User: Here is the target, a tail protein from a viral metagenome, possibly just one domain: MGTEKGTITMAYKARLGPGSISSLGEGGAVVGMVRVSQLAVTLSGSYSTSGSAVRAHLFTSTDNSSWDSDPFYSFDNAIGTPPILKQKTKPVDTSPMFLKAKLENLAKGVAIINAKAVATVQRQY

And the starting 68-residue minibinder: MTKDELQEKLEEKAIKKLDKVNEKYEKKGSAGSSIKMQKKLEKKREEIMKDFFEELKKELKKLEEEQQ

A model of the two together, with the target as the first chain:
């Protein structure tokens, strides 16, 4: 009976341009799900002026090679107006074998700075 | 200096600091399981973002007052 908690950055960009979507797994690592009992993803980013939201898209794989065409799960963090160090956390189903993330800036006129998705992973041994 | 120019200048400054910190820890963070290293990286990112917003607020307020 043992538990272990850790964090894995799934995706990161210092600057995510207006209306842009990052490459799958950009700036981050794959989350392997062996013995994962709980998983949460924390999504954050900042605007320098009035913006809208950052979106995380989570994709799965059975073999760490072929990835879903469409997101397994997506959610928004409505960052809004500066000054905001805002984060949003969602629980994520642990049924997949591997997870990767993309980040999307929903604002068409302003970049997101320090955009990231971080997994909090609890494993049982 | 316009509001837009000020925002872009401060954004660029913050992004350069973030890029430097990210590059430093990218080379060190290959282990993937170093909780200590991840905490240090996040702390530095938080400091950079905090300084950015404090400076932005101060400079925008200053610009606003000059135009009244």
């Amino acid at each position: 009976m043992g538990t272990e908690k850790g964090t894995i950055t799934m995706a990161y960009k210092a600057r995510l341009g207006p209306g842009s979507i990052s490459s799958l797994g950009e700036g981050g690592a794959v989350v392997g799900m062996v013995r994962v009992s709980q998983l949460a993803v924390t999504l954050s980013g900042s605007y320098s002026t009035s913006g809208s939201a950052v979106r995380a898209h989570l994709f799965t794989s059975t073999d760490n090679s072929s990835w879903d065409s469409d997101p397994f799960y997506s959610f928004d963090n409505a960052i809004g107006t500066p000054p905001i160090l805002k984060q949003k956390t969602k629980p994520v189903d642990t049924s997949p074998m591997f997870l990767k993330a993309k980040l999307e800036n929903l604002a068409k006129g302003v970049a997101i700075i320090n955009a990231k998705a971080v997994a909090t992973v609890q494993r049982q041994y | 200096m316009t509001k837009d120019e000020l925002q872009e200048k401060l954004e660029e400054k913050a992004i350069k600091k973030l890029d430097k910190v990210n590059e430093k820890y990218e080379k060190k963070g290959s282990a993937g399981s170093s909780i200590k290293m991840q905490k240090k990286l996040e702390k530095k990112r938080e400091e950079i973002m905090k300084d950015f917003f404090e400076e932005l607020k101060k400079e925008l307020k200053k610009l606003e007052e000059e135009q009244q």

Where do they meet?

Expert: Two binder helices lie against the target's strands and loops, around its Tyr12, Ala14, Arg15, Ser48, Ile113, Asn114 and Lys116. All structures and effects here come from computed comparisons, not measurements. Each design is compared with the reference, the best one so far.

User: Does Q7R disrupt the binder's association with the target?

Expert: No, predicted association improves greatly. On the first helix, binder Gln7 only grazes target Ser48 and Thr49, whereas Arg7 rests against Thr49. Its longer side chain probably reaches this loop better. This design becomes the reference.

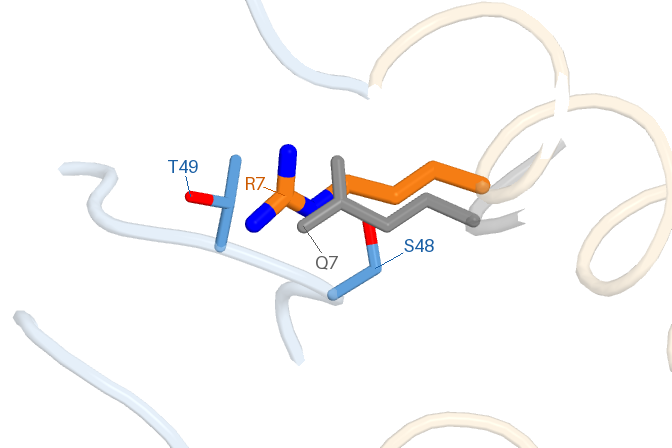
Q7R beside target Ser48 and Thr49, with the old side chain gray, the new one orange and target residues blue. Dashes in these pictures mark polar contacts in a single prediction; the text counts only contacts that most of the models share.

User: Would L18R likely compromise the binder's hold?

Expert: Yes, the predicted hold weakens sharply. Binder Leu18, on the first helix, nestles against target Ala14 and Asn114. With arginine, no reliable binding arrangement emerges, perhaps because a long, charged side chain cannot fit that spot. Leu18 stays.

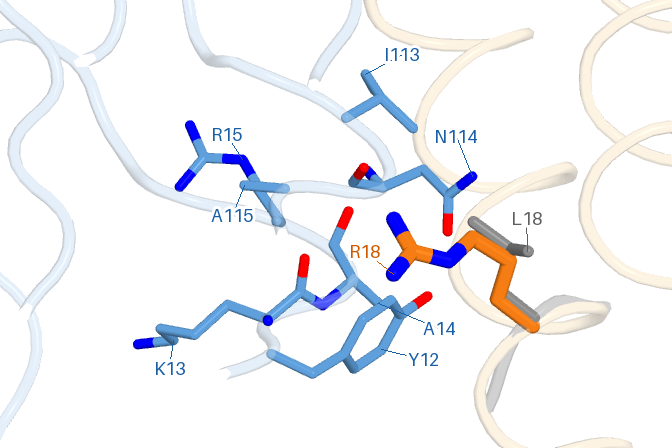
L18R overlaid on the reference's pose, near target Ala14 and Asn114.

User: Good or bad for binding: I15V+N22Q?

Expert: Good, the predictions say. Both sit on the first helix. Binder Ile15 touches target Arg15, while the smaller Val15 also meets Ala14 and Ile113. Binder Gln22 keeps asparagine's contact with target Tyr12 and, being longer, can hydrogen-bond to the Gly27 backbone.

On the second helix, binder Ile35 gains contact with target Gly6, and binder Gln38 bonds to the backbone of target Thr9. Neither swap can take sole credit, and both enter the reference.

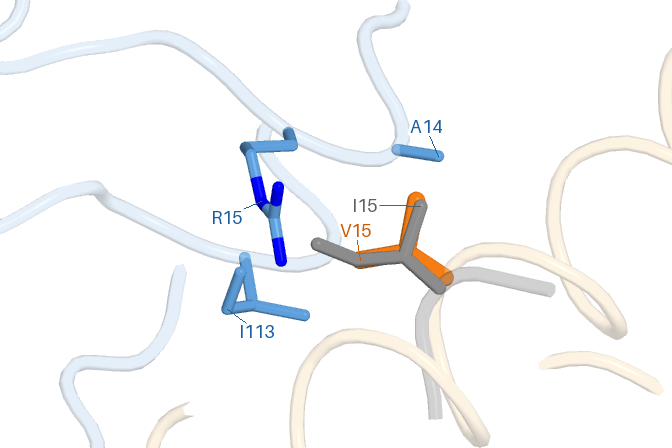
I15V among target Ala14, Arg15 and Ile113.

User: Say whether Q38M+F53Q raises binding.

Expert: It doesn't; predicted binding falls. Binder Gln38 touches target Ile8 and hydrogen-bonds to Thr9, while methionine only skims Thr7 and Thr9. Further along the second helix, Phe53 lies against target Ser46, but glutamine just brushes Ser46 and Tyr47. Lost hydrogen bonding, lost aromatic surface or both could be responsible. Neither swap is kept.

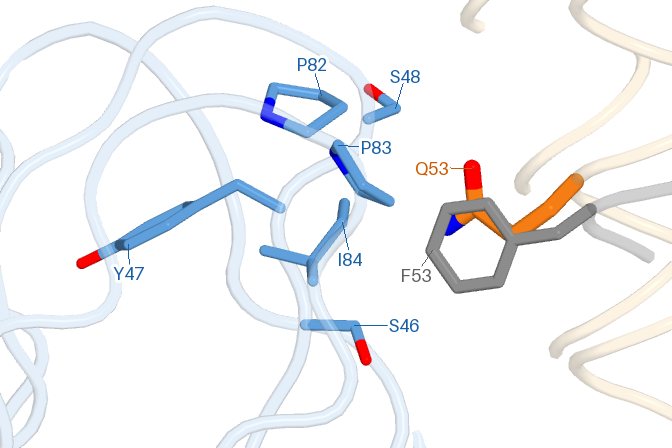
F53Q near target Ser46 and Tyr47.

User: Real talk, is R45M bad news for binding?

Expert: Yes, predicted binding suffers. At this second-helix position, both arginine and methionine lean on target Tyr12. Although binder Phe53 gains contact with target Tyr47, binder Gln38 loses its bond to the Thr9 backbone, and binder Glu42 its salt bridge to target Lys116. Arginine may help organize these polar neighbours, so it stays.

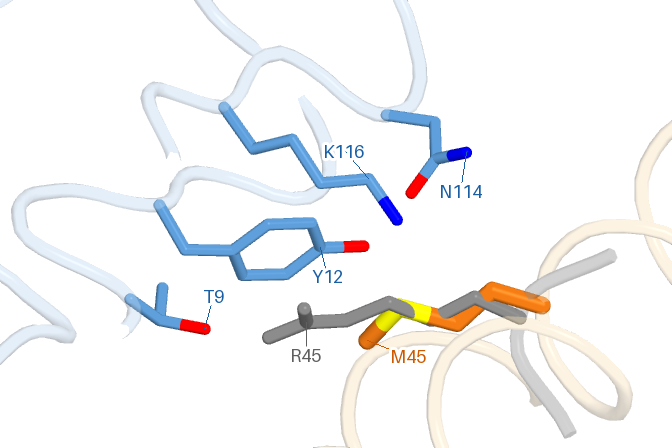
R45M with target Thr9, Tyr12, Asn114 and Lys116.

User: Does E11Y disrupt association?

Expert: Yes, severely, in the model. Binder Glu11, on the first helix, hydrogen-bonds to target Ser48 and lies against Ile113. Tyrosine touches both and adds Tyr47, but loses the hydrogen bond. Binder Val15, Ile35 and Phe52 also lose contacts, suggesting that the bulky ring unsettles the fit. Glu11 remains.

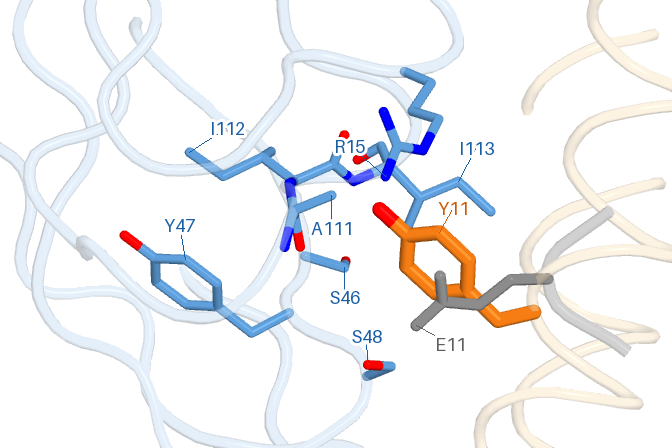
E11Y beside target Tyr47, Ser48 and Ile113.

User: Would E12W+R45M likely compromise the hold?

Expert: Yes, it is expected to loosen. On the first helix, binder Glu12 forms a salt bridge with target Arg15, which tryptophan replaces with simple contact. Binder Met45 still meets target Tyr12, and the same links to Thr9 and Lys116 disappear. Since R45M is unfavorable alone, tryptophan's own effect is unclear, but it offers no rescue. The reference stands.

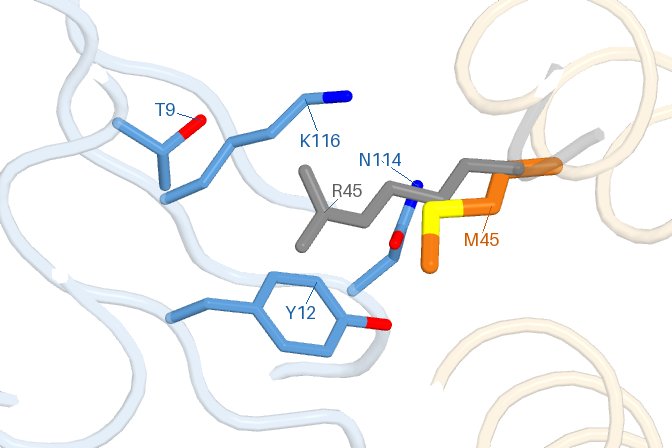
R45M, from E12W+R45M, near target Tyr12 and Lys116.

User: Good or bad for binding: L18I?

Expert: Bad, by prediction. Isoleucine keeps leucine's contact with target Ala14 but trades Asn114 for Tyr12. Binder Gln22 loses its contacts with target Tyr12 and Gly27, and binder Ile35 leaves target Gly6. Both side chains are equally large and hydrophobic, so the branching pattern seems to matter. Leucine is retained.

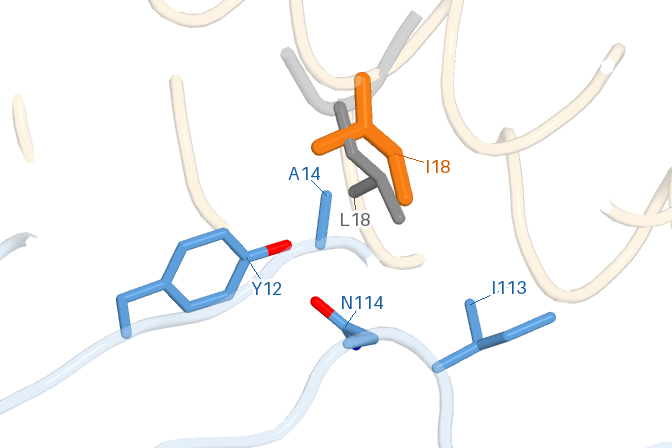
L18I among target Tyr12, Ala14 and Asn114.

User: Say whether V15S raises binding.

Expert: It doesn't; computed binding is flat. Serine keeps valine's contacts with target Ala14 and Arg15 but misses Ile113. Binder Gln22, Ile35 and Gln38 also lose contacts, apparently at little cost. A small polar residue seems tolerable here, though Val15 stays.

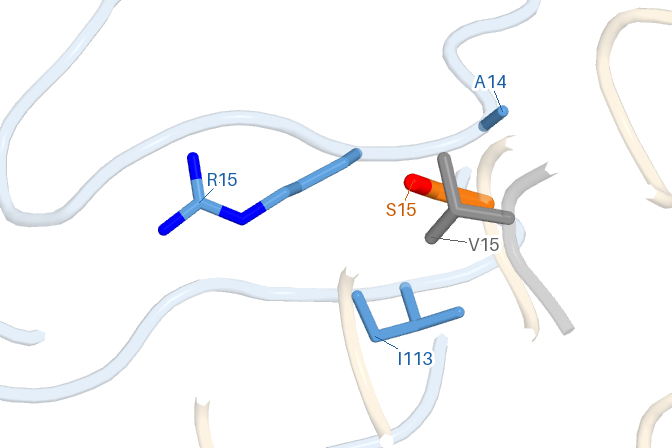
V15S next to target Ala14, Arg15 and Ile113.

User: Real talk, is I35Q+Q38M bad news?

Expert: No, it's neutral news for predicted binding. Binder Gln35 keeps isoleucine's contact with target Gly6 and adds hydrogen bonds to the backbone and side chain of Thr7. Binder Met38 touches target Thr9 but gives up glutamine's hydrogen bonds and its Ile8 contact. Gains and losses along this strand may cancel. The reference is unchanged.

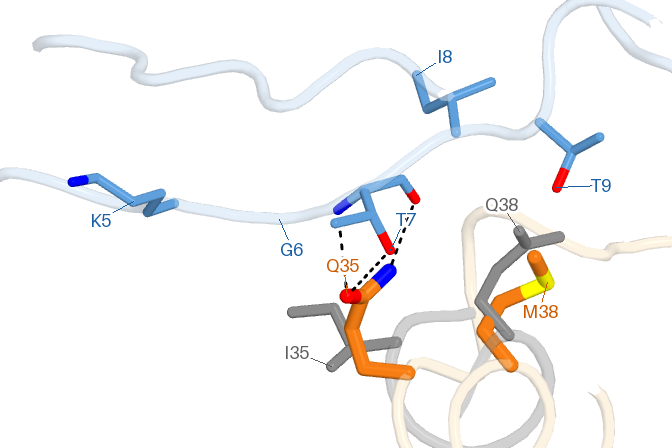
I35Q+Q38M along target Gly6, Thr7, Ile8 and Thr9.

User: Does E26I+L56R disrupt association?

Expert: Yes, modelled association weakens. Position 26, on the binder's first helix, only grazes target Gly27 with either residue. On the second, Leu56 brushes target Ser48, while arginine bonds to its backbone and reaches Pro82. However, binder Glu11 loses close contact with target Ser48, and binder Ile35 and Gln38 lose contacts too. Arginine may crowd Glu11, but the swaps aren't separated. Both are dropped.

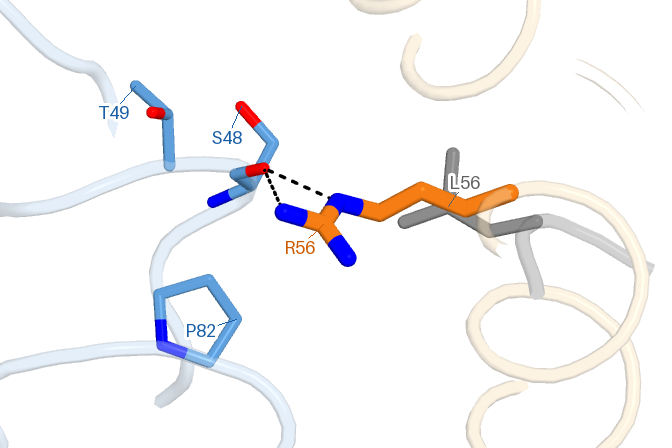
L56R near target Ser48 and Pro82.

User: Would E11I+V15W likely compromise the hold?

Expert: Yes, the predicted loss is large. Binder Ile11 still touches target Ser48 and Ile113, but its side chain cannot make glutamate's hydrogen bond. Binder Trp15 meets target Ala14 and Arg15 while losing valine's Ile113 contact. The missing bond, the added bulk or both may be at fault. Neither swap carries forward.

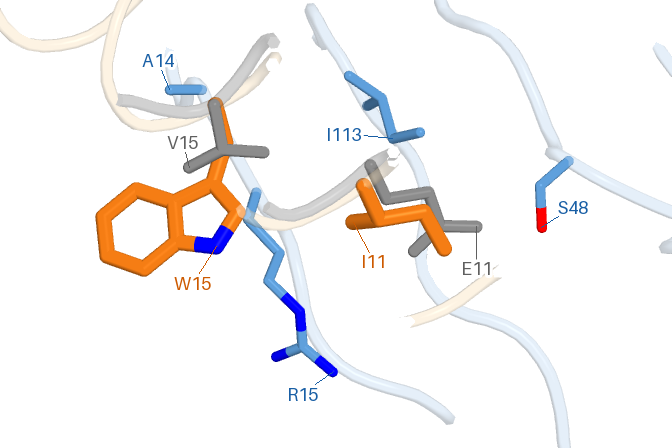
E11I+V15W facing target Ala14, Arg15, Ser48 and Ile113.

User: Good or bad for binding: I35M?

Expert: Neither, as modelled. Binder Ile35 rests on target Gly6, while methionine only skims Lys5 and Gly6. Binder Gln38 again loses its bond to the backbone of target Thr9, which suggests that this end of the interface is forgiving. Ile35 stays.

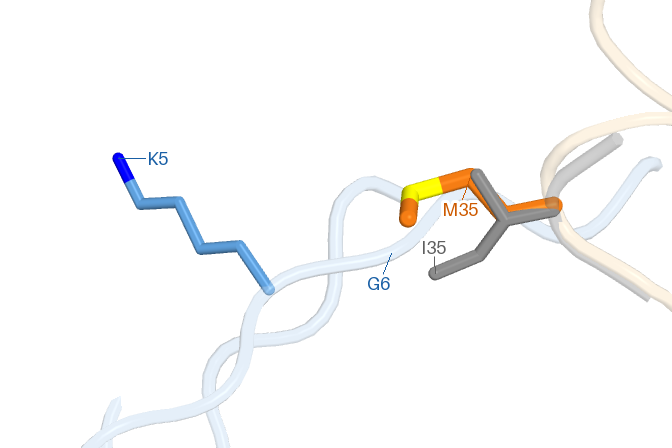
I35M beside target Lys5 and Gly6.

User: Say whether E11R+E42Y raises binding.

Expert: It doesn't; predicted binding drops steeply. Binder Arg11 keeps glutamate's hydrogen bond to target Ser48 and its Ile113 contact, so those contacts don't explain the drop, although a positive charge near target Arg15 could be unfavorable. Binder Tyr42 forfeits the salt bridge to target Lys116 and just brushes Gln87. Either swap could be responsible, and both glutamates remain.

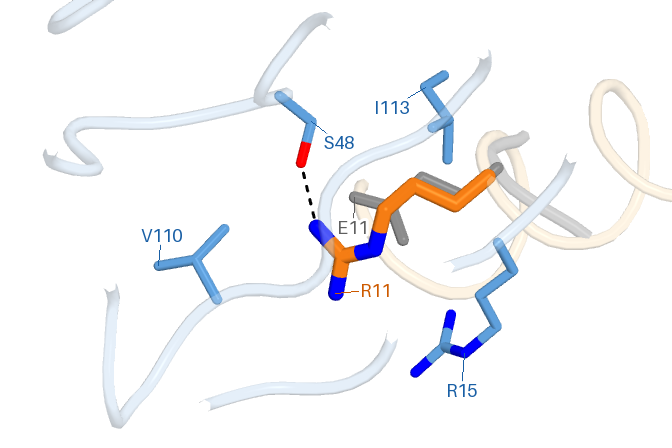
E11R near target Arg15, Ser48 and Ile113.

User: Real talk, is E8D+L56N bad news?

Expert: Yes, binding is predicted to suffer. Binder position 8, on the first helix, has no lasting target contact with either residue, and Asn56 grazes target Ser48 much as leucine does. These contacts explain little. Aspartate and asparagine both favor helices less than the residues they replace, which might contribute. The reference holds.

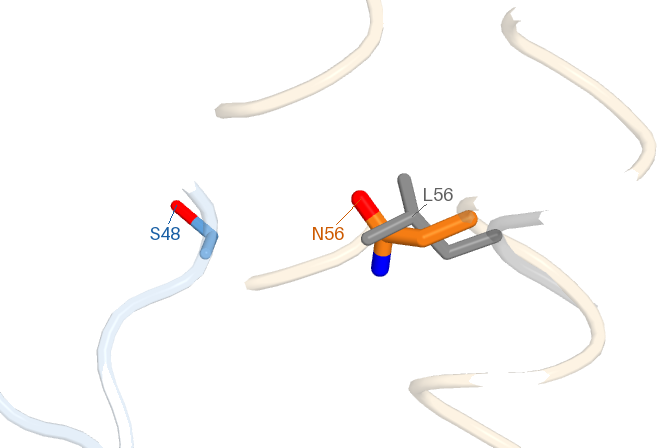
L56N beside target Ser48.

User: Does R7Q disrupt association?

Expert: Yes, predicted association weakens. In the reference, binder Arg7 lies against target Ser48 and Thr49, and returning to glutamine leaves only glancing contact. This supports the idea that arginine's reach helps, so Arg7 is kept.

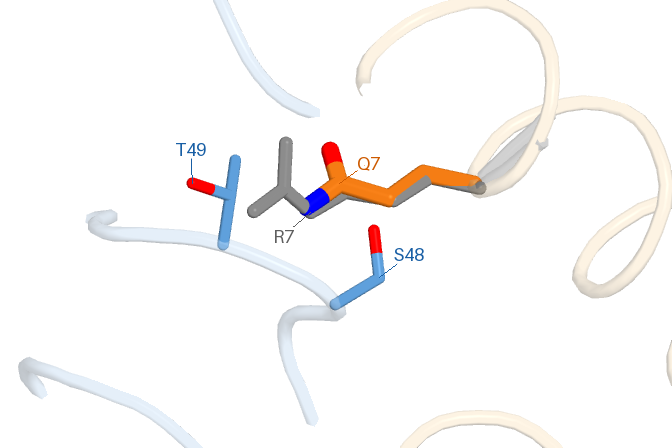
R7Q next to target Ser48 and Thr49.

User: Which design comes out best?

Expert: Q7R+I15V+N22Q, with a confidently modelled interface and much better predicted binding than the start: MTKDELREKLEEKAVKKLDKVQEKYEKKGSAGSSIKMQKKLEKKREEIMKDFFEELKKELKKLEEEQQ

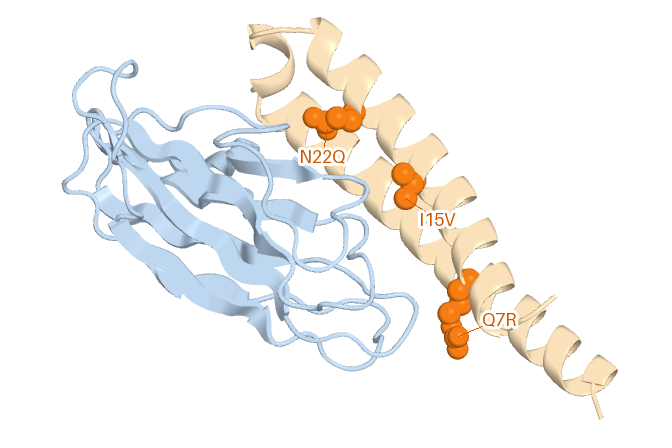
The final complex, with the target pale blue, the binder pale orange and side chains that differ from the start as orange spheres.

User: What does this target want from a binder?

Expert: The predictions favor a long arginine at binder position 7 against target Ser48 and Thr49, with glutamate at 11 bonding to Ser48. They also favor leucine at 18 against target Ala14 and Asn114, and arginine at 45 on target Tyr12. Single swaps support each of these.

Valine at binder position 15 and glutamine at 22 help as a pair, though serine also serves at 15. Glutamates at 12 and 42 complement target Arg15 and Lys116, and Phe53 covers target Ser46, but none is changed in isolation. Binder Met49 and Phe52 add untested hydrophobic contact, while position 35 appears flexible.

The predictions argue against a bulky ring at binder position 11, arginine or isoleucine at 18, and methionine at 45. Be wary, too, of combinations that remove Glu11 or replace Leu56 with a polar residue, since a new contact may not make up for those disturbed around it.